Design review: a nanobody on a dual specificity protein phosphatase

The surface covered here is a patch of loops and helix-borne residues on a dual specificity protein phosphatase, partly greasy and partly polar. Every structure and binding effect in this review was computed, not measured, and whether any of the designs binds is unknown.

Target sequence: MPRGLSCLASPEGLDGRYETPPASELQRLMWTKTGTSNHLDEVQPRIYIGDMYAAKDKRTLQAHHITHVLNAADGKFNVNTGQSFYRDTKITYHGVEAFDMPSFNLSPFFYPAANFIKKALSSPTGKVFVHCAMGLSRSSTLVLAYLMIHENMTLVDAIKAVSANRNISPNAGFLEQLRELDKQLHFQGSSRSCSANGRT
Starting nanobody: QVQLQESGGGLVQPGGSLRLSCTASESTFFIAIMGWYRQISGKERELVARIDIGGTRTDYSDSVKGRFTITRDNTKNTVYLQMNSLKRGDTAVYYCNAEVLTPRGYENIWGQGTQVTVSS

Structure prediction before any mutation:
Amino acid sequence: MPRGLSCLASPEGLDGRYETPPASELQRLMWTKTGTSNHLDEVQPRIYIGDMYAAKDKRTLQAHHITHVLNAADGKFNVNTGQSFYRDTKITYHGVEAFDMPSFNLSPFFYPAANFIKKALSSPTGKVFVHCAMGLSRSSTLVLAYLMIHENMTLVDAIKAVSANRNISPNAGFLEQLRELDKQLHFQGSSRSCSANGRT
Amino acid sequence: QVQLQESGGGLVQPGGSLRLSCTASESTFFIAIMGWYRQISGKERELVARIDIGGTRTDYSDSVKGRFTITRDNTKNTVYLQMNSLKRGDTAVYYCNAEVLTPRGYENIWGQGTQVTVSS
């Protein structure tokens, strides 16, 4: 597949195929939105990223018609909510006990979290709020993984899509774990995403 | 509530170096961005450098690129500004800034400022 790539989203490799960029190039795609982030931002249709204050503000979540909450900072020493916190609502809850450290291995949660998001969106009225403490690292990483896994986006495209609506900052370890996922999904199996013949 | 304590200012000759430090007090709030601004006499406060919580995303004003380096030590809640090759035009009050997550949103908290004077 030497060429036919008229709409590539990232640096091309030797013969025009998409290759996962280095972390430094990916970081240059972030922090592009002007102003500070809100407690809760819609980063893709019916997908929201936000912080612990939005997570605990049920009235705001209900006003946005949030149906599903993914807590990427679940646990006693994190943002300690859980399904019981939301029991007076119709919100479906999923918790991931992750810590915002480069050494923390978040990748085992990529598929379970992505599947929760996909299930939320399978209903036309489904809206998912994905949060951690600050809504910058853990939650953004899981949303990026969803876009790559279930929307077939490259890591470059996923970052551009989310960063347009919220300034995100996955830690260096999470960014490397996302780069590894990107390589597994896009490097060898389906390099023709925006192919030579103008197919998209 | 978060309070910022600056240190490291002073008098230095052109071409010299200084290192500014800023430590955030004990806090239950999360600090997303820390940085340094300066106010040159008779001018508006301007960005010098800022760094995100992860320590990998930095912004520098064009006037300091290549001469100043910002770093962050999250174990000490401290941001540093290494200022090399100082010029008379760098004379200013330098203010530490932190963008802090609060119940009302992200808010900017400021230090009291530290004077840097570059004079021959």
């Amino acid at each position: 597949m030497p060429r036919g790539l008229s709409c590539l989203a990232s640096p091309e490799g030797l013969d025009g195929r998409y290759e996962t960029p280095p972390a430094s190039e990916l970081q240059r795609l972030m922090w592009t939105k002007t102003g500070t982030s809100n407690h809760l931002d819609e980063v893709q249709p019916r997908i929201y990223i936000g912080d612990m204050y939005a997570a605990k503000d049920k009235r705001t979540l209900q006003a946005h018609h949030i149906t599903h909450v993914l807590n990427a900072a679940d646990g006693k020493f994190n943002v300690n909510t859980g399904q019981s916190f939301y029991r007076d609502t119709k919100i479906t809850y999923h918790g991931v006990e992750a810590f915002d450290m480069p050494s923390f291995n978040l990748s085992p949660f990529f598929y379970p979290a992505a599947n929760f998001i996909k299930k939320a969106l399978s209903s036309p009225t489904g809206k998912v709020f994905v949060h951690c403490a600050m809504g910058l690292s853990r939650s953004s990483t899981l949303v990026l993984a969803y876009l790559m896994i279930h929307e077939n986006m490259t890591l470059v495209d996923a970052i551009k899509a989310v960063s347009a609506n919220r300034n995100i900052s996955p830690n260096a370890g999470f960014l490397e774990q996302l780069r590894e996922l990107d390589k597994q999904l896009h490097f060898q199996g389906s390099s023709r995403s925006c192919s030579a013949n103008g197919r998209t | 509530q978060v309070q910022l304590q600056e240190s490291g200012g002073g008098l230095v000759q052109p071409g010299g170096s200084l290192r500014l430090s800023c430590t955030a007090s004990e806090s239950t709030f999360f600090i997303a961005i820390m940085g340094w601004y300066r106010q040159i006499s008779g001018k508006e406060r301007e960005l010098v450098a800022r760094i995100d919580i992860g320590g990998t995303r930095t912004d520098y004003s064009d006037s300091v690129k290549g001469r100043f380096t910002i770093t962050r030590d999250n174990t000490k809640n401290t941001v540093y500004l290494q200022m090399n090759s100082l010029k008379r035009g760098d004379t200013a009050v330098y203010y530490c800034n932190a963008e802090v997550l609060t119940p009302r949103g992200y808010e900017n908290i400021w230090g009291q400022g530290t004077q840097v004077t570059v004079s021959s």

Residues are counted straight along each chain shown, not by an antibody scheme. On the target, Trp31, Met52, Tyr53, Ala133 and Met134 offer nonpolar surface, while Thr36, Ser37, His39, Asp51 and Ser169 offer polar groups. In the starting model, the nanobody's first loop set Phe30 against Met52, Ala133 and Met134, and Ile33 against Trp31. Its second loop laid Arg50, Asp52 and Arg57 on Trp31. Its third loop supplied Glu99, Leu101, Pro103 and Tyr106, with backbone hydrogen bonds to His39 from Thr102, Pro103 and Gly105. Each variant below was built on the working design, meaning the best so far, which at first was this nanobody.

The first variant was Phe30Ser. Phe30 rested its ring on target residues Met52, Ala133 and Met134. The predicted effect of Phe30Ser on binding, judged against the working design, was a large reduction, and Phe30 stayed. The serine had no reliable modelled placement. A small polar side chain probably cannot fill the space of a phenyl ring on this nonpolar patch.

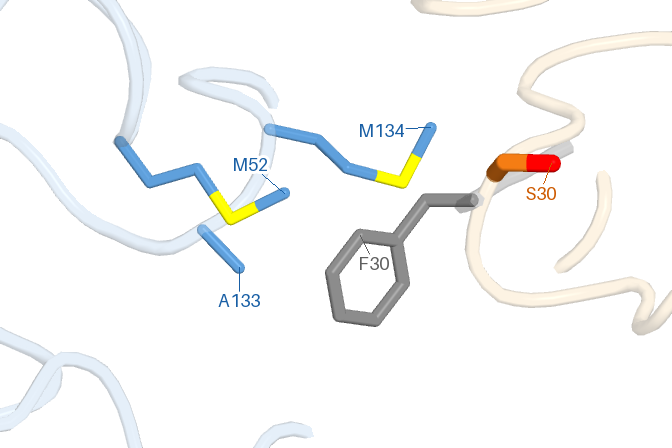
Phe30Ser beside target residues Met52, Ala133 and Met134, with the old side chain gray, the new one orange and the target blue. Dashes in these pictures mark polar contacts in a single prediction; the text counts only contacts that most of the models share.

Next came Phe30Ile/Asp52Ile. Phe30 touched the same three residues, and Asp52 packed against Trp31 and hydrogen-bonded to Ser169. When the pair was introduced into the working design, predicted binding was weakened, so neither was kept. Neither isoleucine was placed with confidence. Isoleucine is greasy but not aromatic, and at 52 it removes a charge; either change could be responsible.

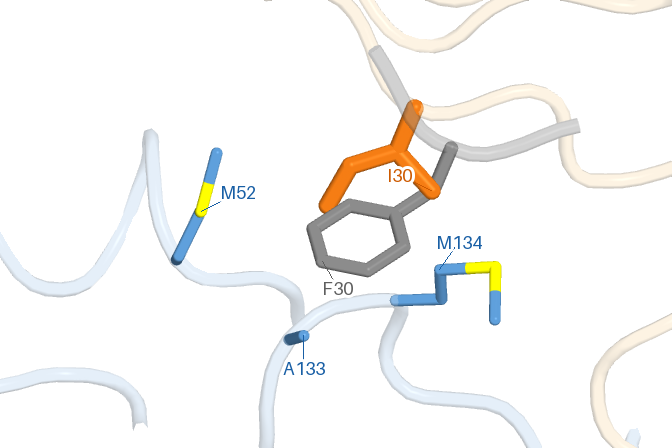
Phe30Ile beside target residues Met52, Ala133 and Met134.

Arg50Tyr followed, at a second-loop position where the arginine lay against Trp31. Following Arg50Tyr, the binder–target complex showed badly impaired binding in the predictions, and the arginine was retained. The tyrosine's position was uncertain. The loss of positive charge is a possible reason, since an aromatic ring alone did not make up for it.

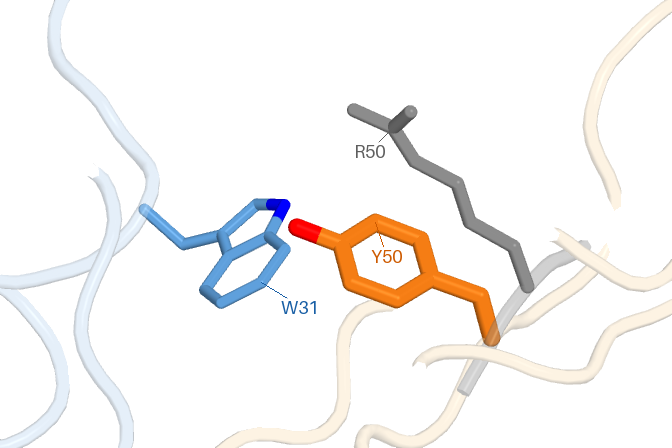
Arg50Tyr beside target residue Trp31.

Gly54Ser/Thr56Gly changed two more second-loop positions. Gly54 had no steady contact with the target, and Thr56 only grazed Gln27. The Gly54Ser/Thr56Gly variant showed better predicted binding, and both replacements were carried into the working design. Ser54 hydrogen-bonded to Asp100, Ser137 and the backbone of Ser169, while Gly56 touched nothing steadily. Elsewhere, Arg57 gained a hydrogen bond to the backbone of Met30, but Arg50 lost its packing on Trp31 and the backbone of Thr102 lost its bond to His39. A small polar side chain at 54 plausibly helped, though the pair was never separated.

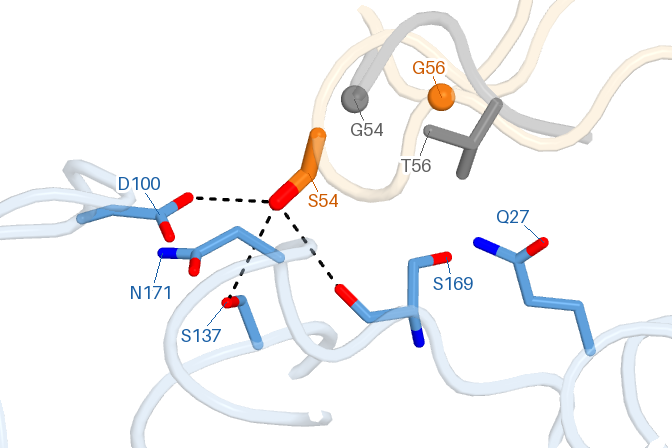
Gly54Ser and Thr56Gly beside target residues Gln27, Asp100, Ser137, Ser169 and Asn171.

Leu101Met/Arg104Thr moved to the third loop. Leu101 packed against Asp51, Tyr53 and Met134, and Arg104 lightly touched His39. The predicted effect of Leu101Met/Arg104Thr on binding, judged against the working design, was a large reduction, and both were dropped. No dependable contacts were modelled for either new residue. The altered side-chain shape at 101 and the lost charge at 104 are both candidates.

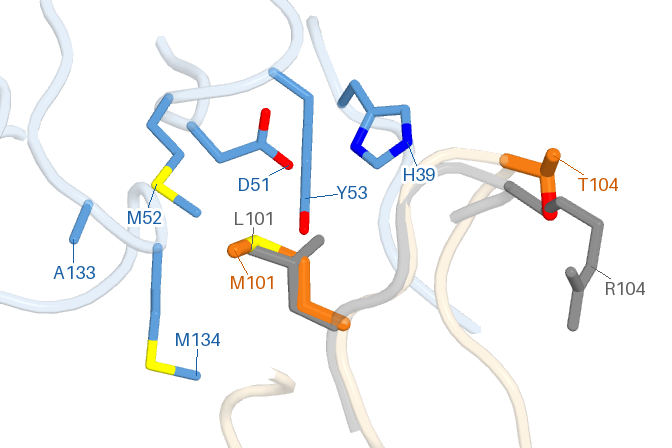
Leu101Met and Arg104Thr beside target residues His39, Asp51, Tyr53 and Met134.

Leu101Ile/Tyr106Asn changed Leu101 again, together with Tyr106, which packed on Thr36 and Ser37 and hydrogen-bonded through its side chain to the backbone of Met134. When the two were introduced into the working design, predicted binding was greatly weakened, and neither was adopted. The new side chains could not be placed reliably. Asparagine lacks tyrosine's aromatic ring, a likely part of the loss, but the isoleucine may have contributed.

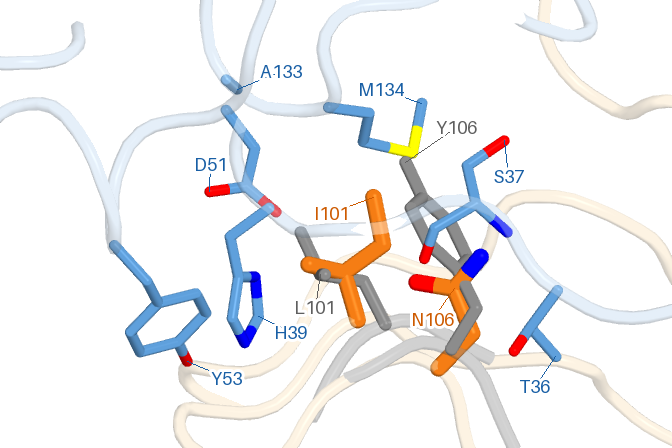
Leu101Ile and Tyr106Asn beside target residues Thr36, Ser37, Asp51, Tyr53 and Met134.

Tyr106Phe altered the same tyrosine alone, removing only its hydroxyl. Following Tyr106Phe, the binder–target complex showed greatly improved predicted binding, and Phe106 joined the working design. The ring still packed on Thr36 and Ser37, while the hydrogen bond to the backbone of Met134 was gone. Perhaps that bond did not repay the cost of burying a polar hydroxyl.

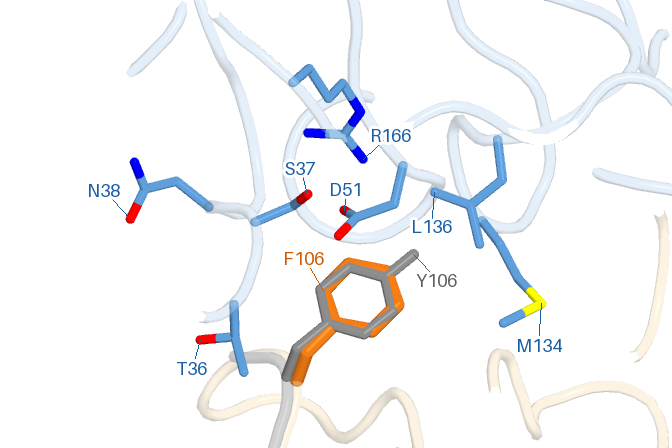
Tyr106Phe beside target residues Thr36, Ser37, Met134 and Arg166.

Phe106Ile then replaced the new phenylalanine, which sat on Thr36 and Ser37. The Phe106Ile variant showed much poorer predicted binding, so the phenylalanine remained. The isoleucine had no trustworthy placement. Both residues are nonpolar, so the likely difference is the flat aromatic ring.

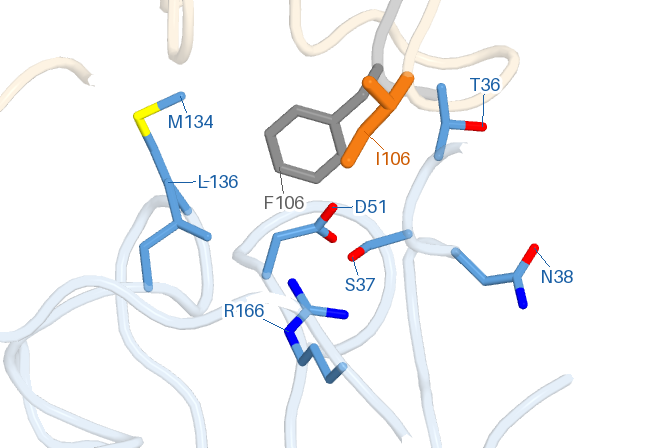
Phe106Ile beside target residues Thr36, Ser37, Met134 and Arg166.

Gly55Arg addressed a second-loop glycine with no steady target contact. The predicted effect of Gly55Arg on binding, judged against the working design, was a large reduction, and the glycine was kept. The model gave no clear position for the arginine. A long, charged side chain is probably too much to add here.

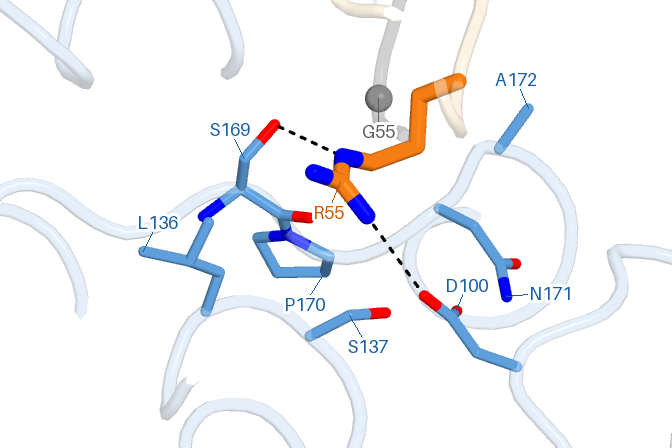
Gly55Arg beside target residues Asp100, Ser137, Ser169, Asn171 and Ala172.

Phe29Ile/Leu101Phe paired a first-loop residue that made no steady contact with Leu101, still packed on Asp51, Tyr53 and Met134. When both were introduced into the working design, predicted binding was greatly weakened, and both were rejected. Neither new side chain settled convincingly. Phenylalanine is larger than leucine and may not fit that space, but the change at 29 cannot be ruled out.

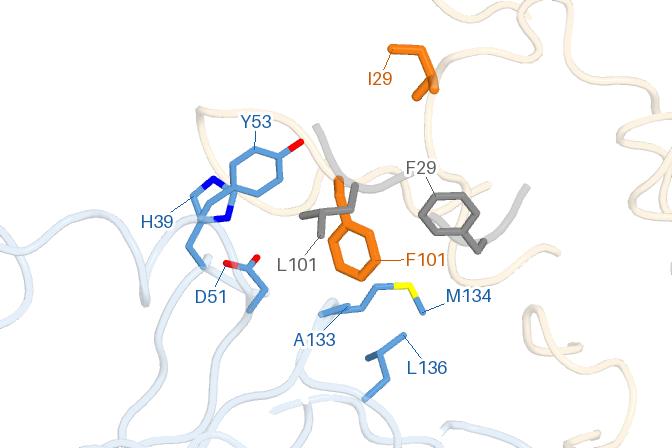
Leu101Phe and Phe29Ile beside target residues His39, Asp51, Tyr53, Ala133 and Met134.

Arg50Phe returned to Arg50, which by now made only slight contact with Trp31. Following Arg50Phe, the binder–target complex showed severely impaired predicted binding, and Arg50 stayed in place. The phenylalanine's pose was unresolved. So slight a contact does not explain so large a loss; as with tyrosine, the missing positive charge is one possibility.

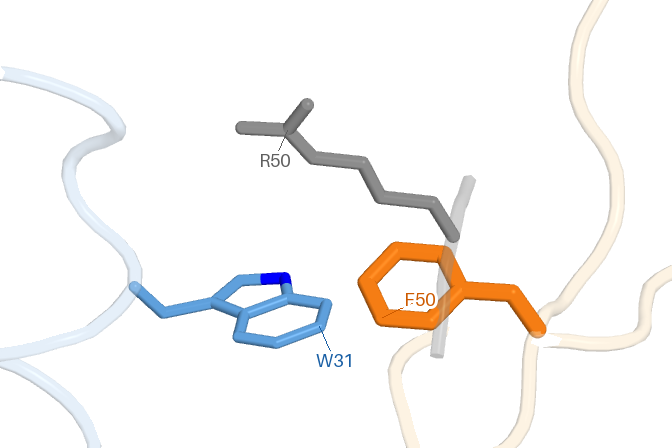
Arg50Phe beside target residue Trp31.

Gly55Leu/Asp59Ser changed two second-loop residues that had no steady contact with the target. The Gly55Leu/Asp59Ser variant showed much poorer predicted binding, leaving the working design as it was. Neither residue could be positioned with confidence. Leucine, like arginine, adds bulk at 55, which may be the problem, although the lost charge at 59 could also matter.

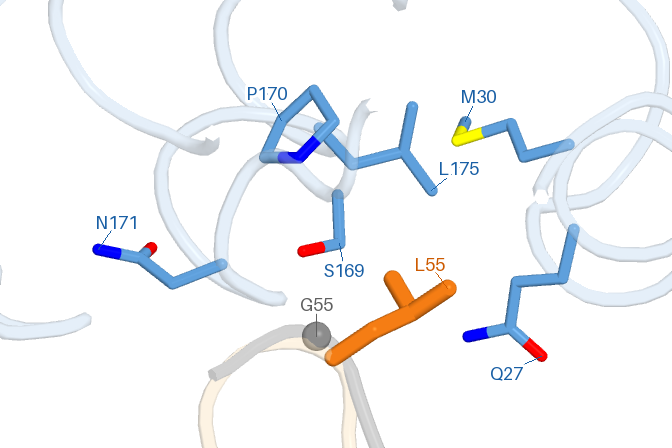
Gly55Leu beside target residues Gln27, Met30, Ser169, Pro170 and Asn171.

Asp52Ser/Asp59Glu combined Asp52, which packed on Trp31 and hydrogen-bonded to Ser169, with Asp59, which had no steady contact. The predicted effect of Asp52Ser/Asp59Glu on binding, judged against the working design, was a large reduction, and both aspartates were retained. The new contacts remained unclear. Serine is smaller and uncharged, a plausible cause at 52, but the longer glutamate was not tested separately.

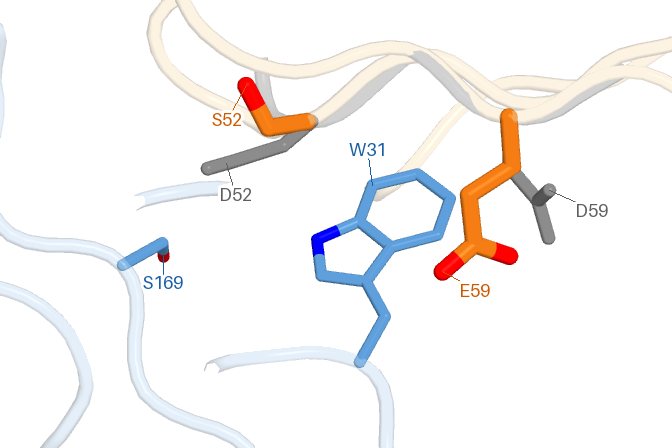
Asp52Ser and Asp59Glu, laid onto the earlier design's pose, beside target residues Trp31 and Ser169.

Asp52Gln/Glu99Tyr involved Asp52, with the same contacts, and Glu99, which packed on Thr36. When the two were introduced into the working design, predicted binding was weakened, and neither was carried forward. Gln52 merely brushed Ser169. Tyr99 packed on Trp31 and Thr36 and hydrogen-bonded through its side chain to the backbone of Ser37, while Ala32 gained packing on Met134. These gains did not compensate, perhaps because two negative charges had gone.

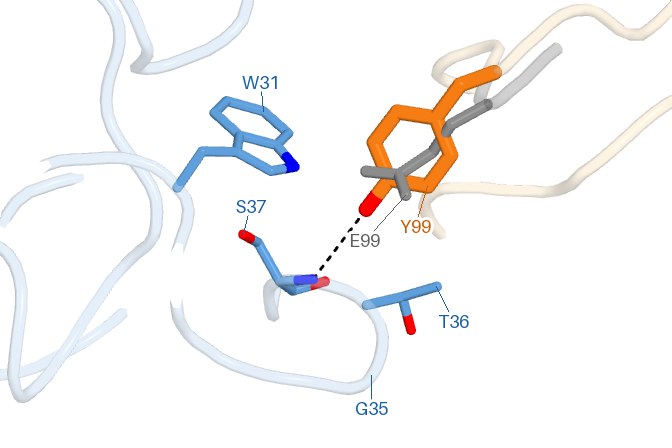
Glu99Tyr beside target residues Trp31, Gly35, Thr36 and Ser37.

Gly56Pro/Thr58Asn changed Gly56, which lightly touched Gln27, and Thr58, which had no steady contact. Following Gly56Pro/Thr58Asn, the binder–target complex showed strongly impaired predicted binding, and both original residues stayed. Pro56 packed on Ala172, and Asn58 made a faint contact with Gln27. Proline's rigidity may not suit a position held by flexible glycine, though the pair leaves this open.

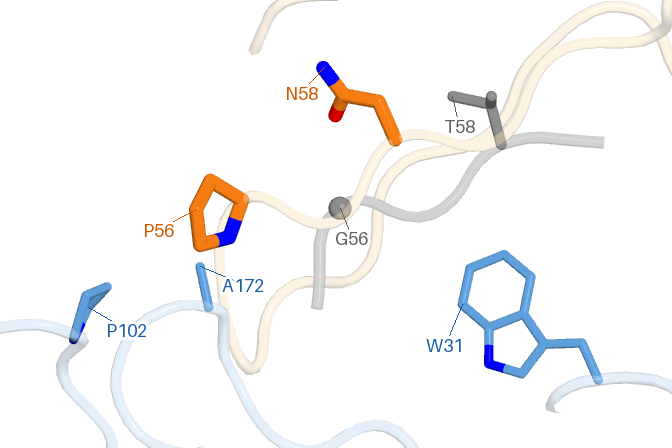
Gly56Pro and Thr58Asn beside target residues Trp31, Pro102 and Ala172.

Gly105Tyr replaced a third-loop glycine whose backbone hydrogen-bonded to His39. The Gly105Tyr variant showed much poorer predicted binding, and Gly105 was kept. Tyr105 preserved the backbone bond, and the backbone of Arg104 gained another to His39. The contacts therefore do not explain the loss; the added bulk is a reasonable suspect.

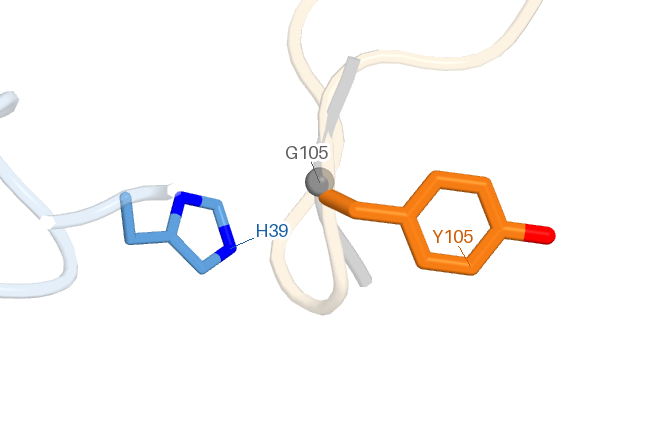
Gly105Tyr beside target residue His39.

Ser54Tyr replaced the serine adopted earlier, which now made only light contact with Ser169 and Asn171. The predicted effect of Ser54Tyr on binding, judged against the working design, was a large reduction, and Ser54 remained. Tyr54 packed on Met134, yet that contact did not rescue the variant. The large ring is probably a poor match for a place that accepted a small side chain.

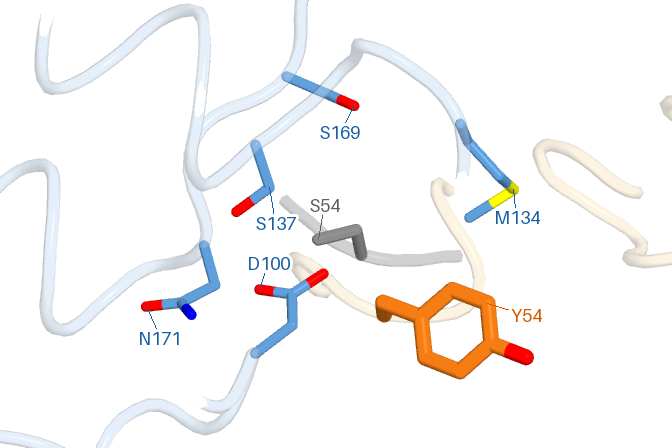
Ser54Tyr beside target residues Asp100, Met134, Ser137, Ser169 and Asn171.

The best design overall was therefore the starting nanobody with Gly54Ser, Thr56Gly and Tyr106Phe. Its predicted binding was far better than the start's, and its modelled interface is moderately confident.

Final nanobody: QVQLQESGGGLVQPGGSLRLSCTASESTFFIAIMGWYRQISGKERELVARIDISGGRTDYSDSVKGRFTITRDNTKNTVYLQMNSLKRGDTAVYYCNAEVLTPRGFENIWGQGTQVTVSS

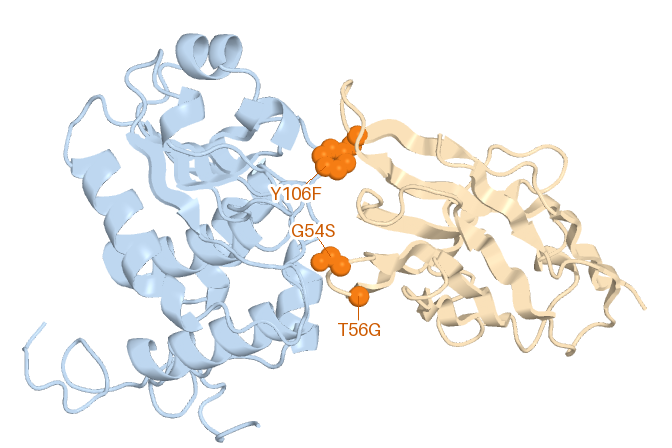
The whole final complex, with the target pale blue, the binder pale orange and the side chains that differ from the start shown as orange spheres.

For this target, the predictions favor an aromatic, nonpolar side chain at binder position 106, against Thr36 and Ser37. Phenylalanine was preferred to both tyrosine and isoleucine there. They also favor phenylalanine at 30, facing Met52 and Met134: serine alone was much worse, while isoleucine was tested only alongside another change.

Arginine at 50 is worth keeping, since both aromatic substitutes were predicted to be far worse, though its contacts do not show why. Leucine at 101, against Asp51, Tyr53 and Met134, and aspartate at 52, near Trp31 and Ser169, look valuable. Every test of either came with a second change, so that advice is provisional. The same doubt covers glutamate at 99.

In the second loop, the predictions favor small residues: serine at 54 and glycine at 55 and 56. Bulk at 54 or 55 is best avoided, as is tyrosine at 105, even where new contacts or a retained hydrogen bond look attractive. Proline at 56 also looks unwise, though it was tried only with Thr58Asn. More contacts did not reliably mean better predicted binding here.